Scientist: A phenylalanine sits beside a leucine in a loop of our target, signal peptidase I, facing a nanobody binder.

The target is: MEPSYHNMQLVVLNKIDRLYQLGDVIAFQCKELNSVLVKRIVAGEGDTAYIRNGTLYVNGVESLFYPPEAFLYSGLLEEPIQLGKGEYLVIGDNLSESRDSRYPEVGVVKTGTIIGKICR

The starting binder is: QVQLVESGGGLVQAGDSLRLSCAASGLTLSNYVMGWFRQAPGREREFVASIYGEASAIYGTDSVKGRFAISRDNAKNTMYLQMNSLKPEDTAVYYCAARHRRGVPGSSYYWGQGTQVTVSS

Predicted structure:
């Protein structure tokens, strides 16, 4: 029994639509982990994001994608991150197991590493 | 020009229900992430609920779960918050907020003016 999004599910990638928006699930190449990761965009171009007291804030407002106090680990988001053009922060749906933008090996995801959006 | 207008607040007794509405103009709801916040006197603003996509709802605290239900009607361009089994601690000004799914500097969130909900014991 091996529940894995990468190994057990057929997903459709939209590689043509390069407009990445909040809430999109993207597949991207992570060089430091030598693997393709699938995560949700929670902040994008022009945003400033940080985690305080377990709550993710984007531009000073509690994130609309995660409940307050949901994060036990803040990682890089313990300090505010300002995103520029082509820069995104991603978080996995399973907060306790996800290696995502909170971790240095993932960090800020750049457009050039994004393979495509997961179709739902 | 984007506008969010809340309505449906009022004075009610503990145990009553209210439905708040957030009517939006100048935006198409599918391009936005929408949510409800509240602020009671002397307290910081508090996340209540949000909705993204057709049925993805997130609720802030355990006391809100099971009592409140967020929804939206895309044809009416309106978001709702159904509040059941109201308690005095639900007394607050309730605000709707919308964030375009595409982040841009300086235009992060639109806020309504708020609607007062008062729950007497």
């Amino acid at each position: 029994m091996e529940p894995s999004y990468h190994n057990m599910q057929l997903v459709v990638l939209n590689k043509i639509d390069r407009l990445y928006q909040l809430g999109d699930v993207i597949a991207f190449q992570c060089k430091e982990l030598n693997s393709v990761l699938v995560k949700r965009i929670v902040a994008g171009e022009g945003d400033t994001a940080y985690i305080r007291n377990g709550t993710l804030y984007v531009n000073g407002v509690e994130s609309l994608f995660y409940p307050p106090e949901a994060f036990l680990y803040s990682g890089l988001l313990e300090e505010p991150i300002q995103l520029g053009k082509g820069e995104y922060l991603v978080i996995g749906d399973n907060l306790s197991e996800s290696r995502d933008s909170r971790y240095p090996e993932v960090g800020v995801v750049k457009t050039g590493t994004i393979i495509g959006k997961i179709c739902r | 020009q984007v506008q969010l207008v809340e309505s449906g607040g009022g004075l009610v007794q503990a145990g009553d229900s209210l439905r708040l509405s957030c009517a939006a103009s100048g935006l198409t709801l599918s391009n936005y992430v929408m949510g409800w916040f509240r602020q009671a006197p002397g307290r910081e603003r508090e996340f209540v609920a949000s909705i993204y996509g057709e049925a993805s709802a997130i609720y802030g605290t355990d006391s809100v779960k099971g009592r409140f239900a967020i929804s939206r009607d895309n044809a009416k361009n309106t978001m709702y918050l159904q509040m059941n089994s109201l308690k005095p601690e639900d007394t607050a000004v309730y605000y709707c907020a919308a964030r375009h799914r595409r982040g841009v500097p300086g235009s992060s969130y639109y806020w309504g003016q708020g609607t007062q909900v008062t729950v007497s014991s």

How do they meet?

Colleague: Every structure and outcome here is a computed prediction, with nothing measured in a lab. That pair is the target's Phe65 and Leu64, surrounded by the binder's Val33, Phe37, Phe47, Ser50, Tyr52 and Ile58. In the binder's CDR3 loop, Arg99 and Arg101 form salt bridges with target Asp47 and Asp24, respectively.

Scientist: Is it a worse binder after V33F+R102G+Y109G?

Colleague: Yes, it is predicted to bind far worse. Binder Val33 originally rests against target Leu64 and Phe65, Arg102 against target Leu19, and Tyr109 against target Val61. Phenylalanine adds bulk while the glycines remove side chains, but no reliable pose emerges to show which matters.

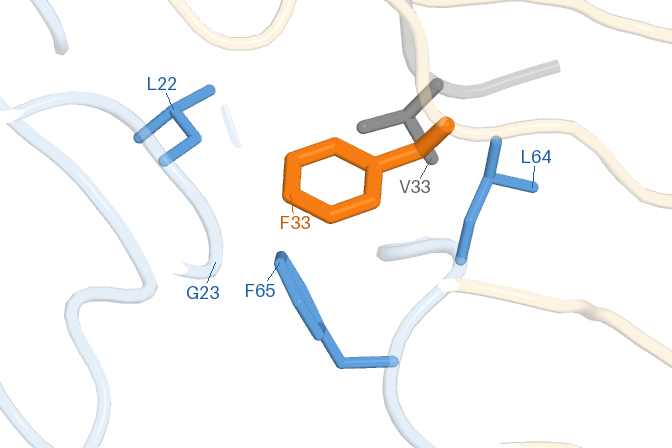
V33F is shown near target Leu64 and Phe65, with the old side chain gray, the new one orange and target residues blue. Dashes in these pictures mark polar contacts in a single prediction; a bond that most other predictions lack is treated as absent in the text.

Scientist: Would V33I+R102N+G103D be worth keeping?

Colleague: No, predicted binding declines sharply from the start, and the binder's placement is uncertain. Isoleucine may crowd target Leu64 and Phe65, and asparagine may lose target Leu19. Binder Gly103 lies near target Glu45 and Asp47, which could repel an aspartate.

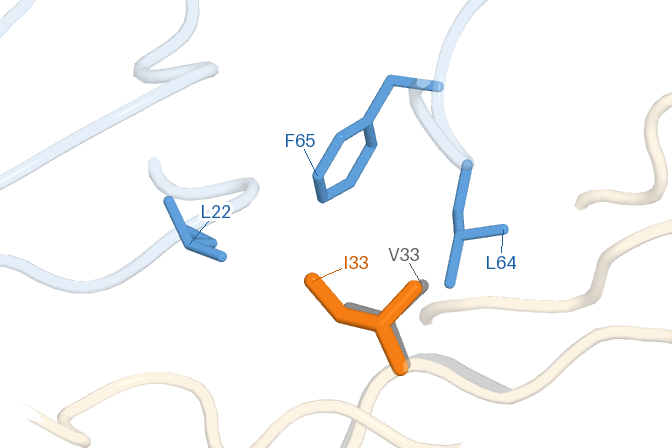
V33I is overlaid on the earlier pose, beside target Leu22, Leu64 and Phe65.

Scientist: Does R99K+R102H make it bind better?

Colleague: No, modelled binding is far worse, with no dependable pose. Lysine keeps the charge of binder Arg99 but may fit differently against target Leu22 and Asp47, while histidine may fall short of target Leu19. The starting design stays.

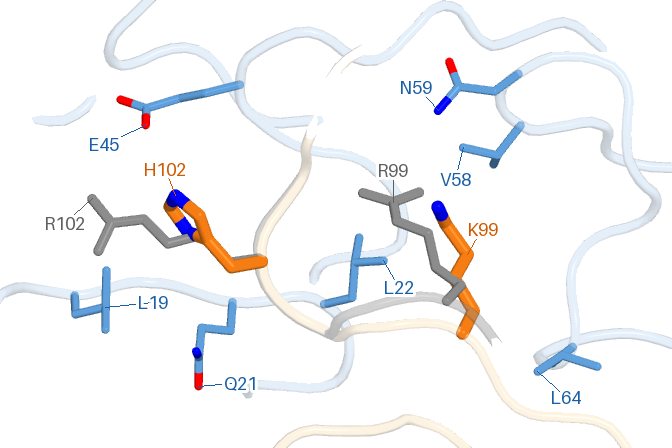
R99K+R102H is shown with target Leu19, Gln21 and Leu22.

Scientist: How does Y52W+R101L+V104T compare with the start?

Colleague: It is predicted to bind more tightly and becomes the best design so far. Binder Trp52 keeps the contact with target Phe65, using a larger ring. Binder Leu101 gives up the salt bridge to target Asp24, but keeps the backbone-to-backbone hydrogen bond with target Leu22 and now nestles against that residue as well as Gln21. Binder Thr104, like the valine, only grazes target Glu45. Better nonpolar packing is plausible, though no substitution can take the credit alone.

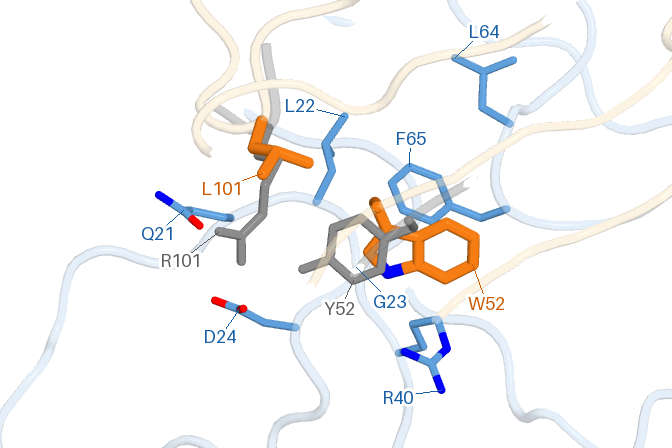
Y52W+R101L is shown with target Gln21, Leu22, Asp24 and Phe65.

Scientist: Gain, loss or no change from adding S50F+R99N+S107N?

Colleague: A large predicted loss, leaving no trustworthy pose. Binder Ser50 hydrogen-bonds to the backbone of target Leu64, which a bulky phenylalanine side chain cannot do. R99N also removes the charge paired with target Asp47, while binder Ser107 has only a glancing contact with target Asn59 to lose.

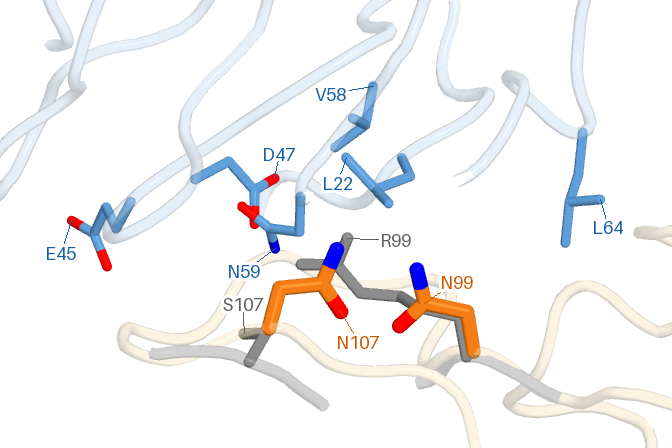
R99N+S107N is overlaid on the earlier pose, near target Leu22, Asp47 and Asn59.

Scientist: Could I58F+L101M+Y109F give a tighter hold?

Colleague: No, the modelled hold is much looser, and the pose shifts. Binder Phe58 leaves target Phe65 and reaches Asp93 and Leu95, while binder Met101 loses the backbone bond to target Leu22. Binder Phe109, lacking tyrosine's hydroxyl, no longer hydrogen-bonds to target Val58. The new packing apparently fails to compensate.

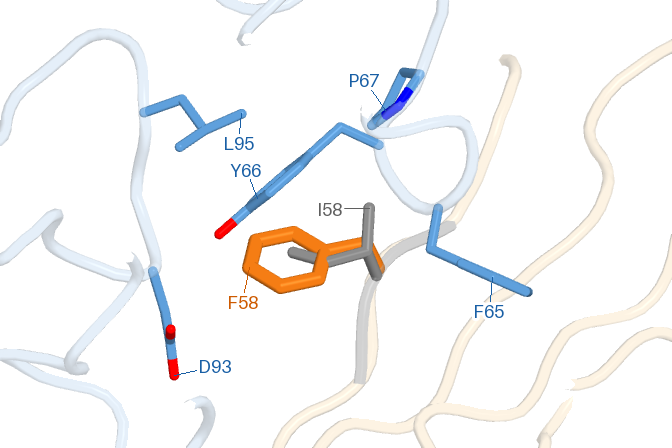
I58F is shown with target Phe65, Asp93 and Leu95, the old binder overlaid on the new pose.

Scientist: Is S50N+R99L worse than the best design so far?

Colleague: Yes, far worse in predicted binding, with no clear placement. Asparagine can hydrogen-bond, but may be too large where binder Ser50 meets target Leu64. Leucine cannot form a salt bridge with target Asp47, though it could still lie against target Leu22. This design cannot separate those effects.

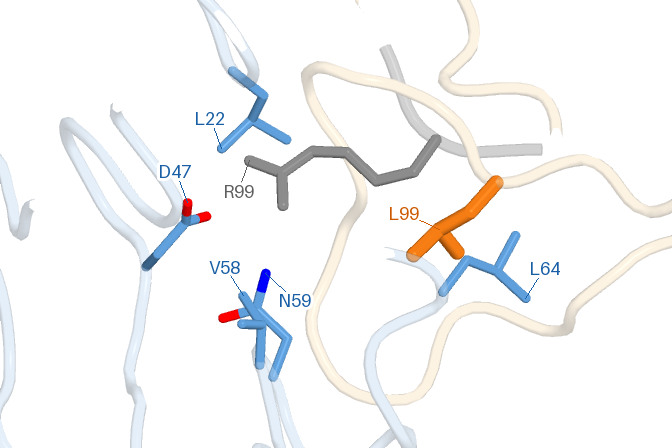
R99L is shown with target Leu22 and Asp47.

Scientist: If we adopted V33M+W52V+L101V, would it be worth keeping?

Colleague: No, computed binding declines steeply, and the pose is unresolved. Binder Val33 and Trp52 both touch target Phe65, so lengthening one and shrinking the other may spoil that fit. Binder Val101 could in principle keep the backbone bond to target Leu22.

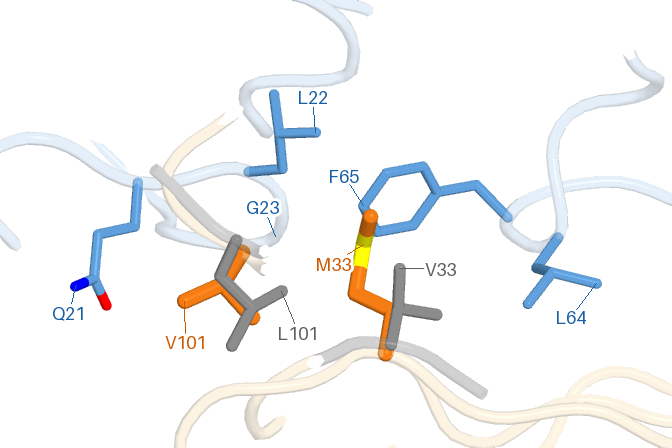
V33M+L101V is shown with target Gln21, Leu22, Leu64 and Phe65.

Scientist: Does I58L+R99L+G103I improve binding?

Colleague: Yes, predicted binding goes up, making this the best design so far. Where glycine only brushes target Glu45, binder Ile103 lies against target Gln21, Leu22, Gly44, Glu45 and Tyr88. Binder Leu58 keeps isoleucine's partners, and binder Leu99 retains target Leu22 without the salt bridge. The added packing may outweigh that loss, along with the lost bridge between binder Arg45 and target Glu62. Since R99L is tolerated here, S50N looks the likelier problem in S50N+R99L.

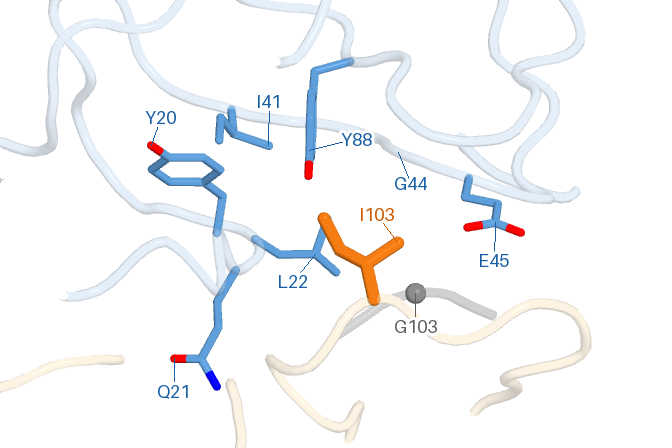
G103I is shown with target Gln21, Leu22, Gly44, Glu45 and Tyr88.

Scientist: How does Y59A+T104S+Y109D bind compared with that design?

Colleague: Much more weakly, the prediction says, and without a settled pose. Binder Tyr59 and Thr104 hardly reach the target, whereas Tyr109 leans on target Val61 and Leu64 and hydrogen-bonds to the backbone of target Glu62. A short, negative aspartate probably suits that greasy patch and its acidic neighbor poorly.

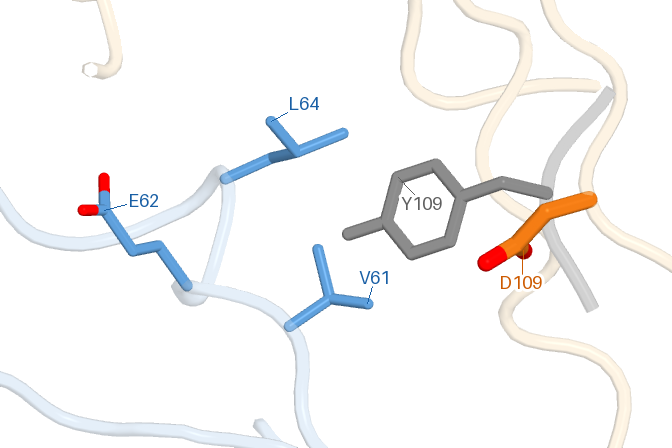
Y109D is overlaid on the earlier pose, beside target Val61, Glu62 and Leu64.

Scientist: Gain, loss or no change from S50Y+L101Y+Y109A?

Colleague: A large computed loss, with no convincing arrangement of the complex. Tyrosines may crowd the places where binder Ser50 meets target Leu64 and binder Leu101 meets target Leu22. Alanine also removes the ring covering target Val61 and Leu64.

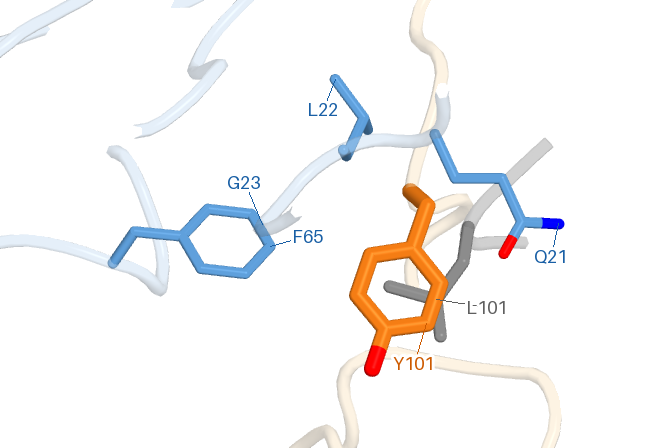
L101Y is overlaid on the earlier pose, near target Gln21, Leu22 and Gly23.

Scientist: Could Y59P+L101F+Y109I tighten the hold?

Colleague: No, the expected hold is far looser. The binder shifts, with its Phe101 losing the backbone bond to target Leu22, its Ile109 the bond to target Glu62, and its Ser50 the bond to target Leu64. Binder Pro59 stays peripheral. Phe101 and Ile109 still touch the target, which suggests that their packing does not replace those hydrogen bonds.

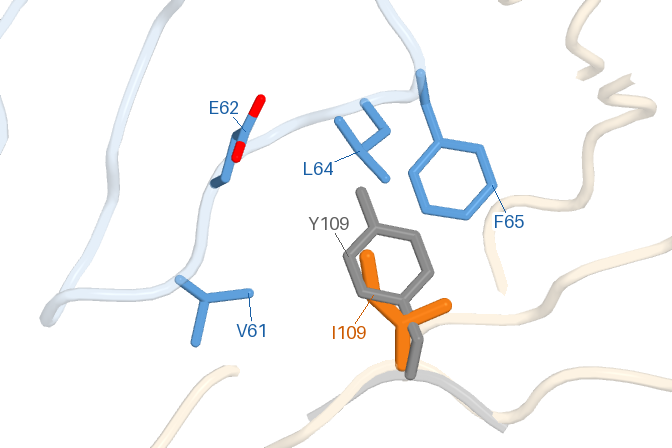
Y109I is shown with target Glu62, Leu64 and Phe65, the old binder overlaid on the new pose.

Scientist: Is the binder worse after E54D+L101V?

Colleague: No, it is predicted to bind better, and becomes the best design so far. Binder Glu54 has no consistent partner, but the shorter Asp54 forms a salt bridge with target Arg40, hydrogen-bonds to target Tyr5 and touches target Arg120. Binder Val101 keeps the backbone bond to target Leu22. The pose also shifts, bringing binder Phe37 and Phe47 against target Phe65. The new polar contacts may explain the gain, but either substitution could drive the shift.

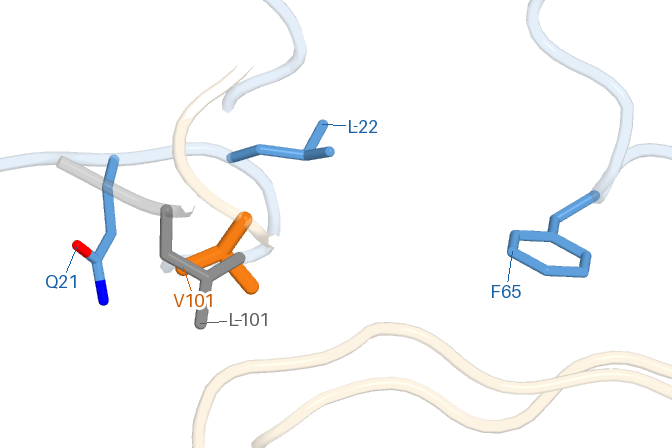
L101V is shown with target Gln21, Leu22 and Phe65.

Scientist: Would S50N+S56I+Y109R be worth keeping on top of that?

Colleague: No, predicted binding falls heavily, and no reliable pose remains. In the best design so far, binder Ser50 hydrogen-bonds to the backbone of target Phe65, and binder Ser56 to target Arg40. Asparagine may crowd the first bond, and isoleucine lacks a hydroxyl for the second. Arginine replaces a ring against target Leu64 and Phe65 with a flexible, charged chain.

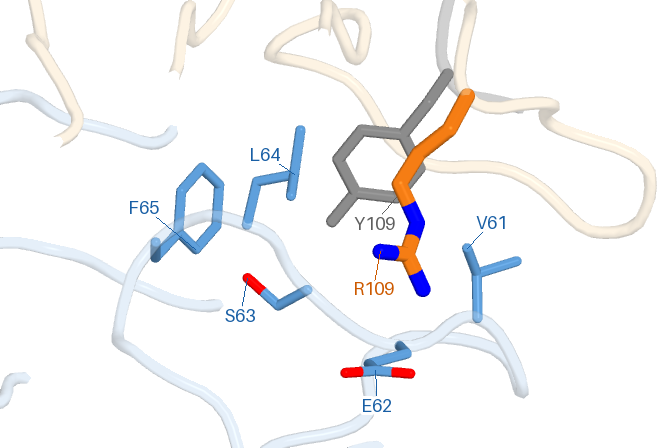
Y109R is shown with target Glu62, Leu64 and Phe65.

Scientist: Does S56I+V101L+Y109R make it bind better?

Colleague: No, modelled binding is far worse, even with binder Ser50 intact. Binder Ile56 touches target Ser4 instead of bonding to target Arg40. Binder Arg109 keeps the bond to target Glu62's backbone, but loses the bond to target Leu64 and the contact with target Phe65. Binder Leu101 preserves its backbone bond, so the other substitutions seem likelier causes.

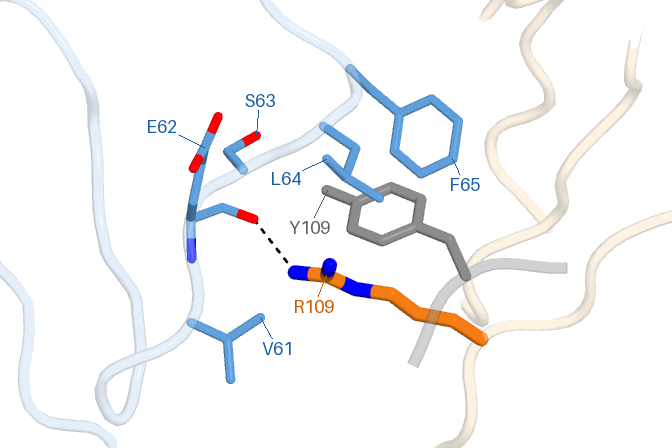
Y109R is shown beside the target loop from Val61 to Phe65.

Scientist: How does A98L+L99I+P105N compare with the best design so far?

Colleague: It is predicted to bind more weakly. Binder Leu98, like alanine, only skims target Phe65, while binder Ile99 gains contact with it. However, binder Asn105 meets target Gly46 instead of Asn59, and binder Ile103 loses target Val58 and its backbone bond to target Asn59. Proline's rigidity may help position CDR3, though that is not isolated here.

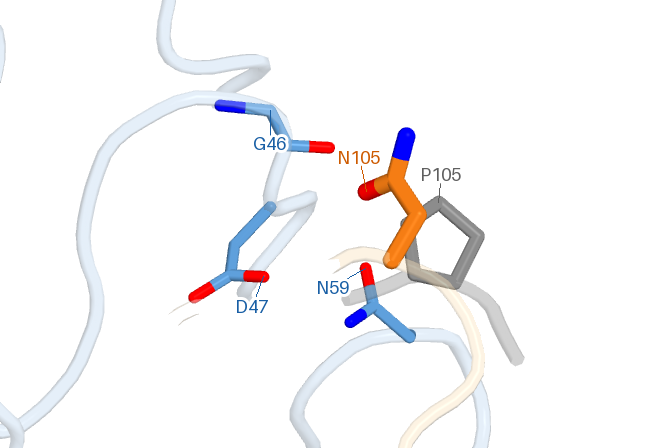
P105N is shown with target Gly46, Asp47 and Asn59, the old binder overlaid on the new pose.

Scientist: Which design is best overall?

Colleague: The one carrying Y52W+E54D+I58L+R99L+R101V+G103I+V104T, which has a confidently modelled interface and is predicted to bind far better than the start.

Its sequence is: QVQLVESGGGLVQAGDSLRLSCAASGLTLSNYVMGWFRQAPGREREFVASIWGDASALYGTDSVKGRFAISRDNAKNTMYLQMNSLKPEDTAVYYCAALHVRITPGSSYYWGQGTQVTVSS

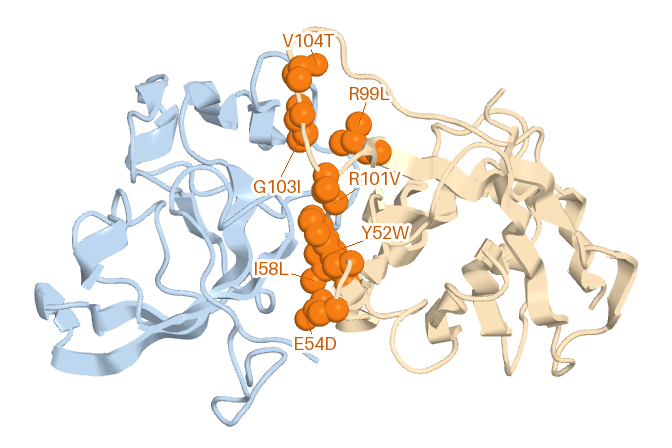
The whole final complex has the target in pale blue, the binder in pale orange and side chains that differ from the start as orange spheres.

Scientist: So what does this target want from a binder?

Colleague: The predictions favor nonpolar and aromatic cover for the target loop from Leu64 to Pro67, supplied by binder Val33, Phe37, Phe47, Trp52, Leu58, Tyr109 and Trp111. Within that cover, the binder's small Ser50 and aromatic Tyr109 hydrogen-bond to the target backbone.

They also favor aliphatic side chains in CDR3, where Val101 pairs its backbone with target Leu22 and Ile103 lies against target Leu22, Val58 and Val61. Binder Pro105 adds contact with target Asn59. At the polar edge, a short acid and a hydroxyl, binder Asp54 and Ser56, suit target Arg40.

They argue against enlarging binder Val33 or Ser50, replacing Tyr109, making Ser56 nonpolar, or putting an aromatic ring at binder position 101. Every such design has much weaker predicted binding, though always with other substitutions alongside, so each warning is an inference. The starting CDR3 salt bridges appear dispensable, provided close packing and hydrogen bonds to the target backbone remain.